# A minibinder against bacterial glutamyl-tRNA amidotransferase

The binder covers a helical surface of bacterial glutamyl-tRNA amidotransferase, where valine, isoleucine and leucine side chains lie among acidic and basic ones.

Target sequence: MLIDDIKKRIIVAMKAKNTQERDILKVVLGDLQIQETRKGEALTDAESQQIIRKVIKGNNELLAAANDPAVAEKVGQENAILDSLLPQSLTPEQIVEALAPVADAVLAAGNDGQATGVAMKHLKSNGAEVQGQDVSAAVRQMRAG

Starting binder: PIFKGYSEEEVEYIVLLFLRRAKLFKATDEDIKRYAKIFYPDPEISERFYRYLIEEIRELDAQ

The two are predicted to dock like this:
Amino acid sequence: MLIDDIKKRIIVAMKAKNTQERDILKVVLGDLQIQETRKGEALTDAESQQIIRKVIKGNNELLAAANDPAVAEKVGQENAILDSLLPQSLTPEQIVEALAPVADAVLAAGNDGQATGVAMKHLKSNGAEVQGQDVSAAVRQMRAG
Amino acid sequence: PIFKGYSEEEVEYIVLLFLRRAKLFKATDEDIKRYAKIFYPDPEISERFYRYLIEEIRELDAQ
């Protein structure tokens, strides 16, 4: 469970005297536990990830409005720690590489939407972590030749 | 020192994090108590930390 992984990382951060990671992870643990209390049961890993993405989104809005470089640096460091808790999504370039076994089917599809469907089916069957917008970008890149 | 294990600068940063999370998740006083327990599991220390957080958050909101 992601909550258990966060608890373990807090201990590692404490031993390493990484006070920023320790504090950010402690706040994230609280965010998740609050949502567990409101739900009335344990969060799935997907639910925990979505809560973390909500925090990152709020931080990105703060970064877009920030005029103070020190604030921007602190918020960016927080986001780096938060991103490290999430599954690593493949970039469009990595997705193109992963689609090599089905490249003929992707190219043969009648339109980009059908090609994206072919690509998504293959990526999911291989257990790849991807976001739909990146798959669409990769498919368009492949077909633009 | 009321918050052993944390510098004054760290406590200031933690308060700002809690303010942002309180707004983001519409945190109640009960929620802030839960955050305090994560930082200080001992019930007496946790209660003092909670009271400090609430007072600091109210002062920042009043500015």

All structures and binding effects described here, however plausible, are computed rather than measured. Each variant is compared with the parent sequence, the best design up to that point. Replacements always refer to the binder.

## E10L and D31G

Binder Glu10 hydrogen-bonds to target Thr19 and pairs with Arg22, while binder Asp31 touches target Ile34 and pairs with Arg38. The calculation strongly disfavors replacing them and finds no reliable binding geometry. Losing charge complementarity is a likely cause.

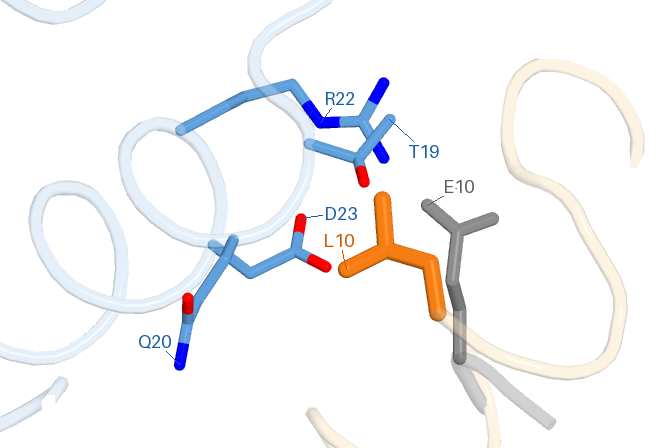
E10L overlaid on the parent's pose, with the old side chain gray, the new one orange, and target Thr19, Arg22 and Asp23 blue. In every panel, a dashed line is a polar contact in that particular model; some don't hold up in repeat predictions, and the text doesn't count them.

## A27R and R34I

Binder Ala27 grazes target Arg38, and binder Arg34 rests against target Thr37. This variant is favored and becomes the parent sequence. Both new side chains meet target Ile34, and Arg27 pairs with target Asp31, although the binder loop loses its backbone hydrogen bonds to target Arg38. Added nonpolar contact may explain the gain, but neither replacement can be credited alone.

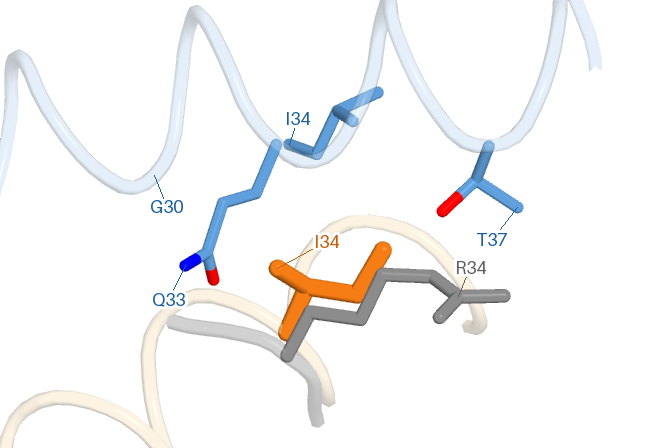
R34I beside target Gln33, Ile34 and Thr37.

## R21F and T28K

Binder Arg21, in the first helix, lies against target Val27 and Val55 and forms salt bridges with target Asp31 and Glu78; binder Thr28 has no lasting contact. The pair is strongly disfavored. Phe21 keeps the valine contacts, and Lys28 merely brushes target Arg38. The ring probably leaves the target's carboxylates poorly compensated.

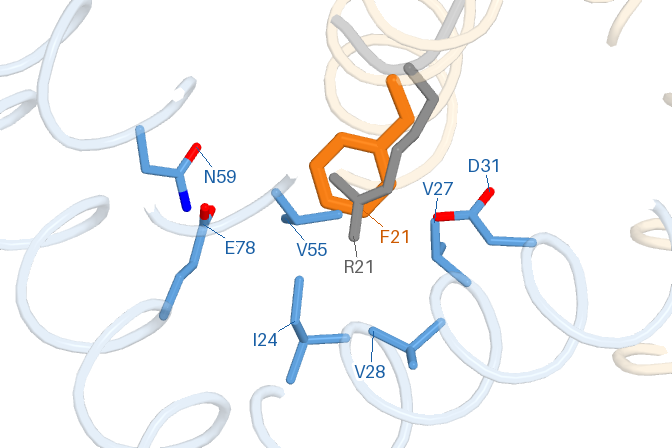
R21F among target Val27, Asp31, Val55 and Glu78.

## Y35A and F39W

In the binder's second helix, Tyr35 covers target Val27, Gly30 and Ile34 and hydrogen-bonds to target Asp31, while Phe39 touches target Lys26 and Val27. The calculation disfavors this variant. Ala35 scarcely reaches the target, whereas Trp39 keeps its neighbors and adds hydrogen bonding to target Lys26. Contacts shift elsewhere, perhaps to accommodate the larger ring.

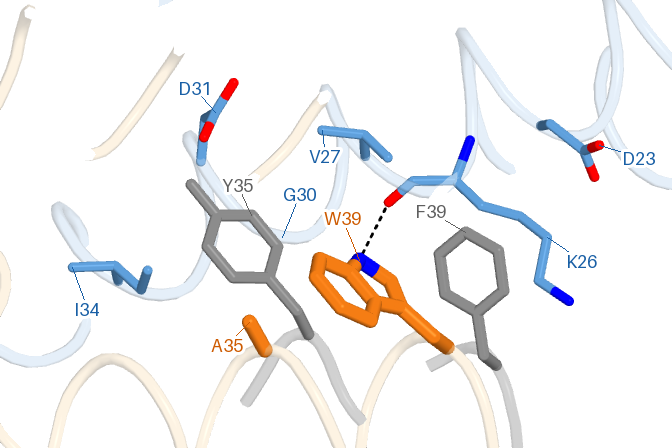
Y35A and F39W near target Lys26, Val27, Asp31 and Ile34.

## I14R and I38E

Binder Ile14 sits against target Asp23, and binder Ile38 against target Lys26, Leu29 and Gln33. Introducing these charges is heavily disfavored, and no dependable complex emerges. The cost of stripping water from charged groups at packed positions may be responsible.

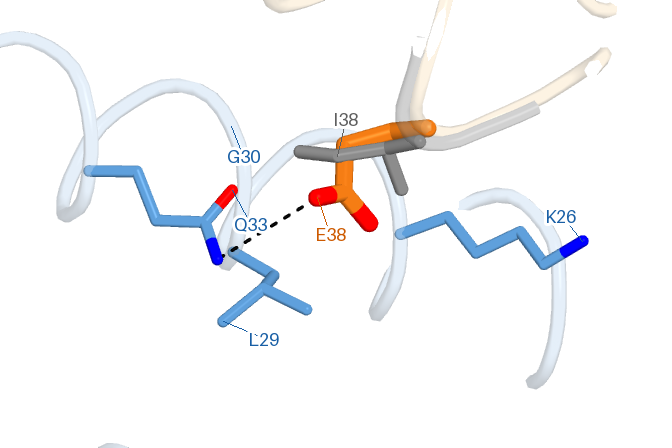
I38E with target Lys26, Leu29 and Gln33.

## R21S and D31E

Binder Arg21 bridges target Asp31 and Glu78, while the binder's own Asp31 pairs with target Arg38. The variant is disfavored by the calculation. Glu31 preserves its salt bridge, but Ser21 offers only a hydrogen bond to target Asp31. The loss of arginine's reach and charge is the likelier cause.

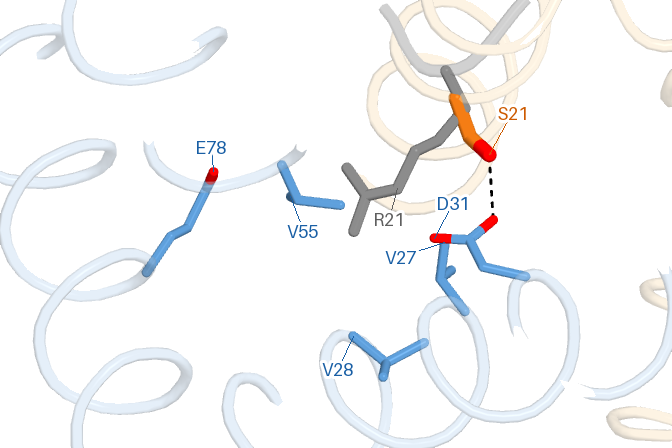
R21S facing target Val27, Asp31, Val55 and Glu78.

## F25K and I34L

Binder Phe25 lies on target Ile51, Lys54 and Val55, and binder Ile34 meets the target's Ile34. The calculation strongly disfavors these replacements. Leu34 extends its contacts to target Gly30 and Gln33, but Lys25 only skims the surface. A positive charge probably suits this nonpolar, lysine-edged patch poorly.

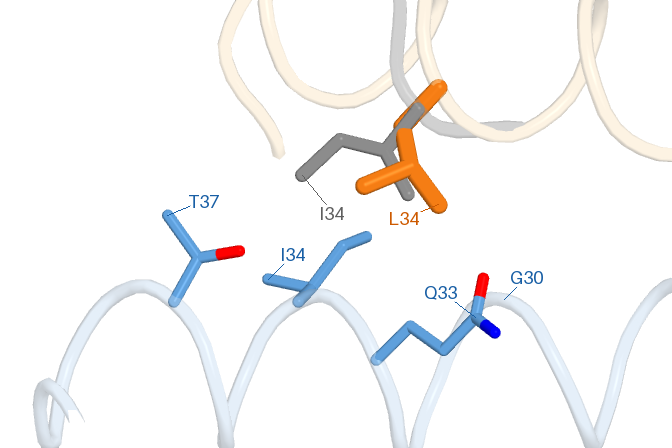
I34L beside target Gly30, Gln33 and Ile34.

## F18Y and R21F

Binder Phe18 and Arg21 both touch target Val27, and the arginine also pairs with target Asp31 and Glu78. This combination is strongly disfavored. Tyr18 makes no persistent contact, and Phe21 packs without salt bridges. A second large penalty with Phe21 suggests that the missing charge matters.

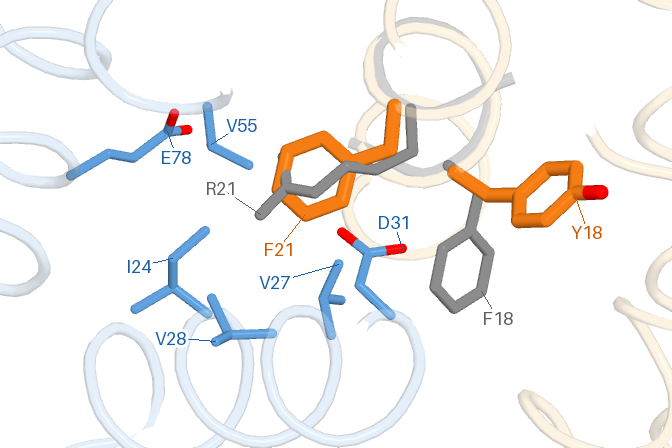
F18Y and R21F near target Val27, Asp31 and Glu78.

## Y35R and F39E

The rings of binder Tyr35 and Phe39 cover the target helix from Lys26 to Ile34. Exchanging them for charged side chains is sharply disfavored. The binder cannot be placed with confidence, possibly because charges make poor partners for target Val27.

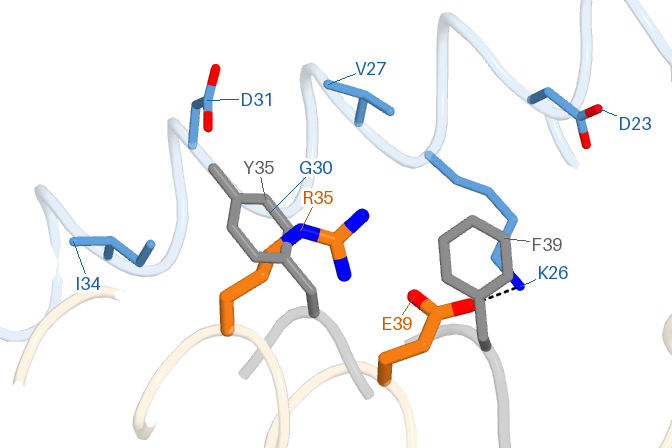
Y35R and F39E with target Lys26, Val27, Asp31 and Ile34.

## Y6H and Y13N

Binder Tyr6, in a loop, leans on target Arg22 and Asp23 and hydrogen-bonds to Lys26; binder Tyr13 touches target Lys74. The calculation is essentially indifferent, and the parent sequence stays. His6 hydrogen-bonds to target Arg22 and Asp23, while Asn13 hardly reaches target Lys74. Polar contacts may offset the lost packing.

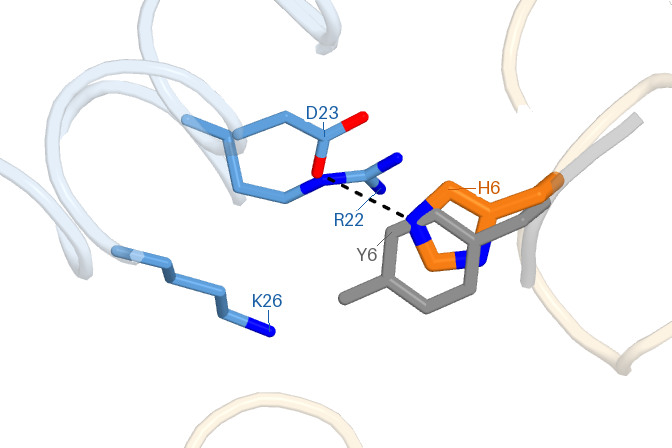
Y6H beside target Arg22, Asp23 and Lys26.

## L24R and F25I

Binder Leu24 and Phe25 share target Lys54 and Val55, with the ring also reaching Ile51. The variant is disfavored by a wide margin. Arg24 instead meets target Gly58 and pairs with Glu61, and Ile25 loses steady contact. The new salt bridge apparently cannot make up for the nonpolar packing.

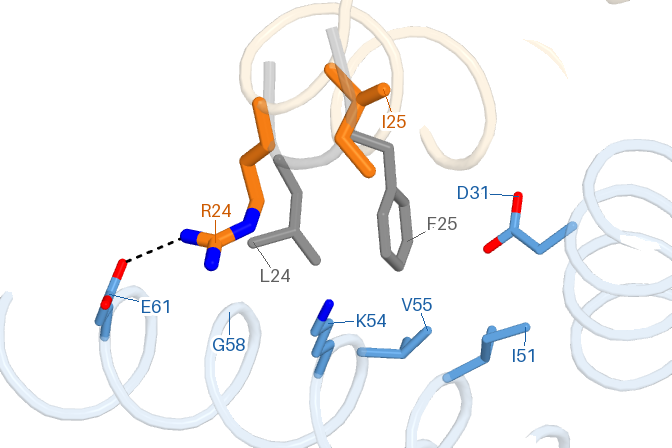
L24R and F25I near target Ile51, Lys54, Val55 and Glu61.

## L17Q and F39I

Binder Leu17 and Phe39 approach target Val27 from different helices. The calculation strongly disfavors this pair of replacements. Gln17 only grazes target Val27 and Glu78, and Ile39 holds target Lys26 but leaves the valine. Uncovering this nonpolar spot is a plausible explanation.

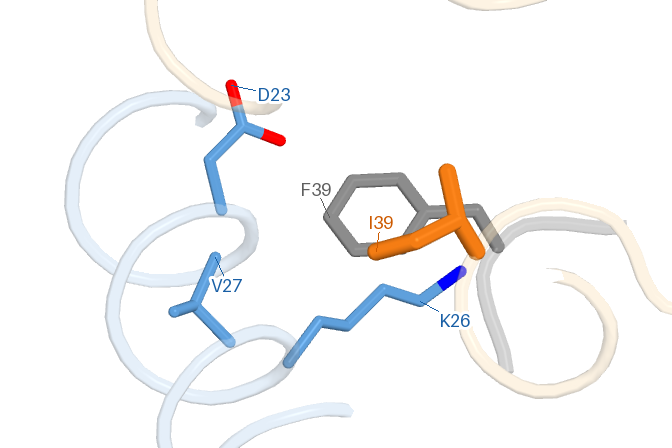
F39I with target Asp23, Lys26 and Val27.

## E10H and L24E

Binder Glu10 engages target Thr19 and Arg22, and binder Leu24 rests on target Lys54 and Val55. The result is strongly disfavored. His10 touches the threonine without the former hydrogen bond or salt bridge, and Glu24 has no stable partner. Either loss could contribute.

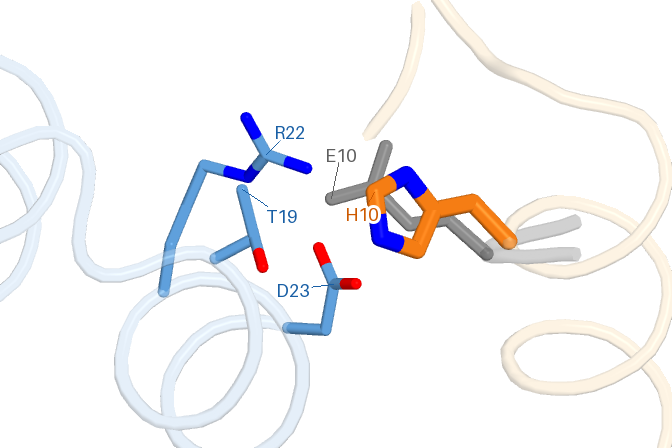
E10H beside target Thr19, Arg22 and Asp23.

## R20P and Y35H

Binder Arg20 touches target Leu62, and binder Tyr35 hydrogen-bonds to target Asp31. This variant is heavily disfavored by the calculation. Pro20 and His35 retain those contacts, yet binder Arg21 loses its salt bridge to target Asp31. Proline, which lacks a backbone NH, may distort the first helix.

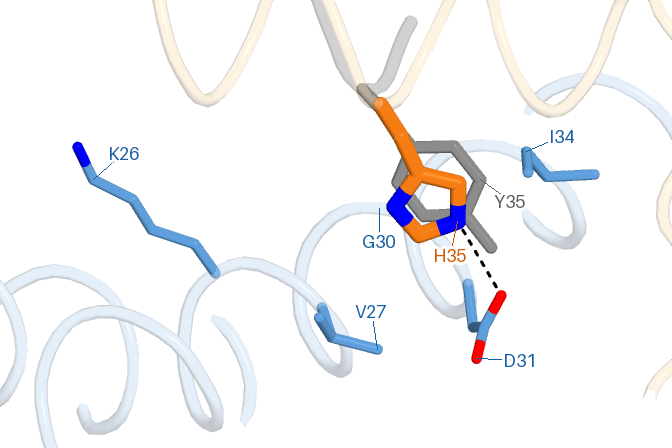
Y35H near target Val27, Gly30 and Asp31.

## L19Y and I45E

Neither Leu19, in the binder's first helix, nor Ile45, in its third, steadily contacts the target. The calculation favors the variant, and both replacements are carried forward. Tyr19 and Glu45 also stay off the interface, so the contacts do not explain the gain.

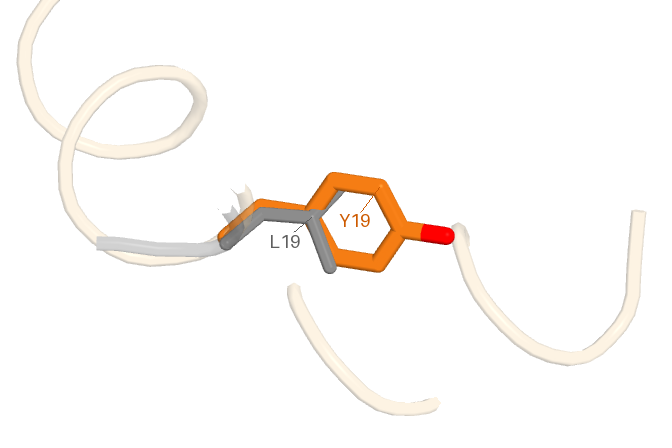
L19Y, with no target residue near enough to draw.

## R27I and D31E

Binder Arg27 pairs with target Asp31, binder Asp31 pairs with target Arg38, and both touch target Ile34. The variant is neither clearly favored nor disfavored, and is not kept. Ile27 gives up its salt bridge but retains the packing, and Glu31 behaves like the aspartate. Restored loop hydrogen bonds to target Arg38, and less repulsion from it, may compensate.

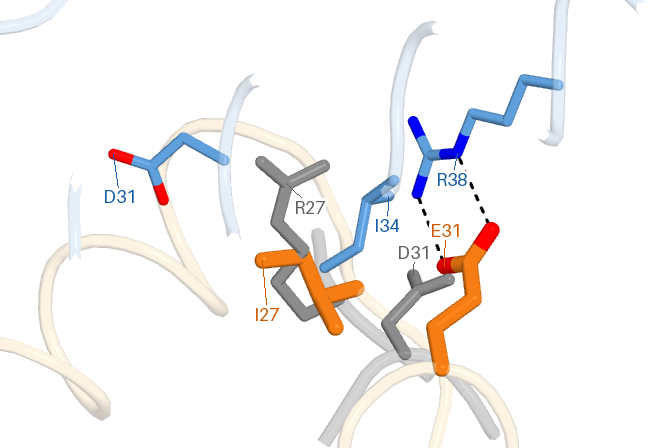
R27I and D31E with target Asp31, Ile34 and Arg38.

## F18V and Y35N

Binder Phe18 touches target Val27, while binder Tyr35 spans target Val27, Gly30, Asp31 and Ile34. The smaller pair is favored by the calculation and joins the parent sequence. Val18 and Asn35 make only glancing contact. Binder Arg27 trades its salt bridge for a hydrogen bond to the backbone of target Asp31, and binder Ile34 gains target Gln33. These shifts do not clearly account for the improvement.

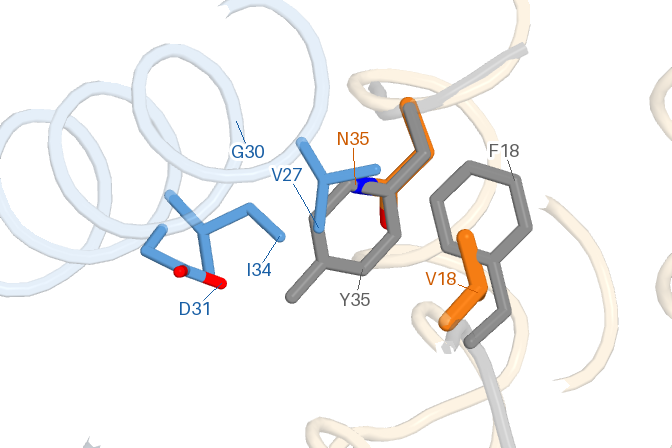
F18V and Y35N near target Val27, Gly30, Asp31 and Ile34.

## The resulting design

The best design carries F18V, L19Y, A27R, R34I, Y35N and I45E. It is strongly favored over the start, and its interface is predicted with confidence.

Final binder: PIFKGYSEEEVEYIVLLVYRRAKLFKRTDEDIKINAKIFYPDPEESERFYRYLIEEIRELDAQ

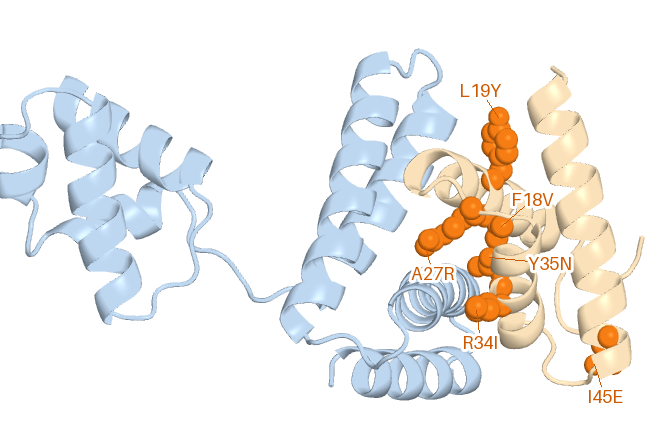
The final complex, with the target pale blue, the binder pale orange and the replaced side chains as orange spheres.

## What this target wants from a binder

Because replacements come in pairs, individual preferences are inferred. The predictions favor nonpolar packing, with binder Leu17 and Phe39 on target Val27, binder Leu24 and Phe25 on target Lys54 and Val55, and isoleucines at binder positions 14, 34 and 38. They also favor matched charges: binder Arg21 between target Asp31 and Glu78, binder Glu10 beside target Arg22, and either acidic residue at binder position 31 facing target Arg38.

Binder positions 6, 13 and 27 appear tolerant, and positions 18 and 35 need no aromatic ring, at least when changed together. The predictions weigh against charged or polar groups at the main packing positions, proline within the first helix, and the loss of binder Arg21.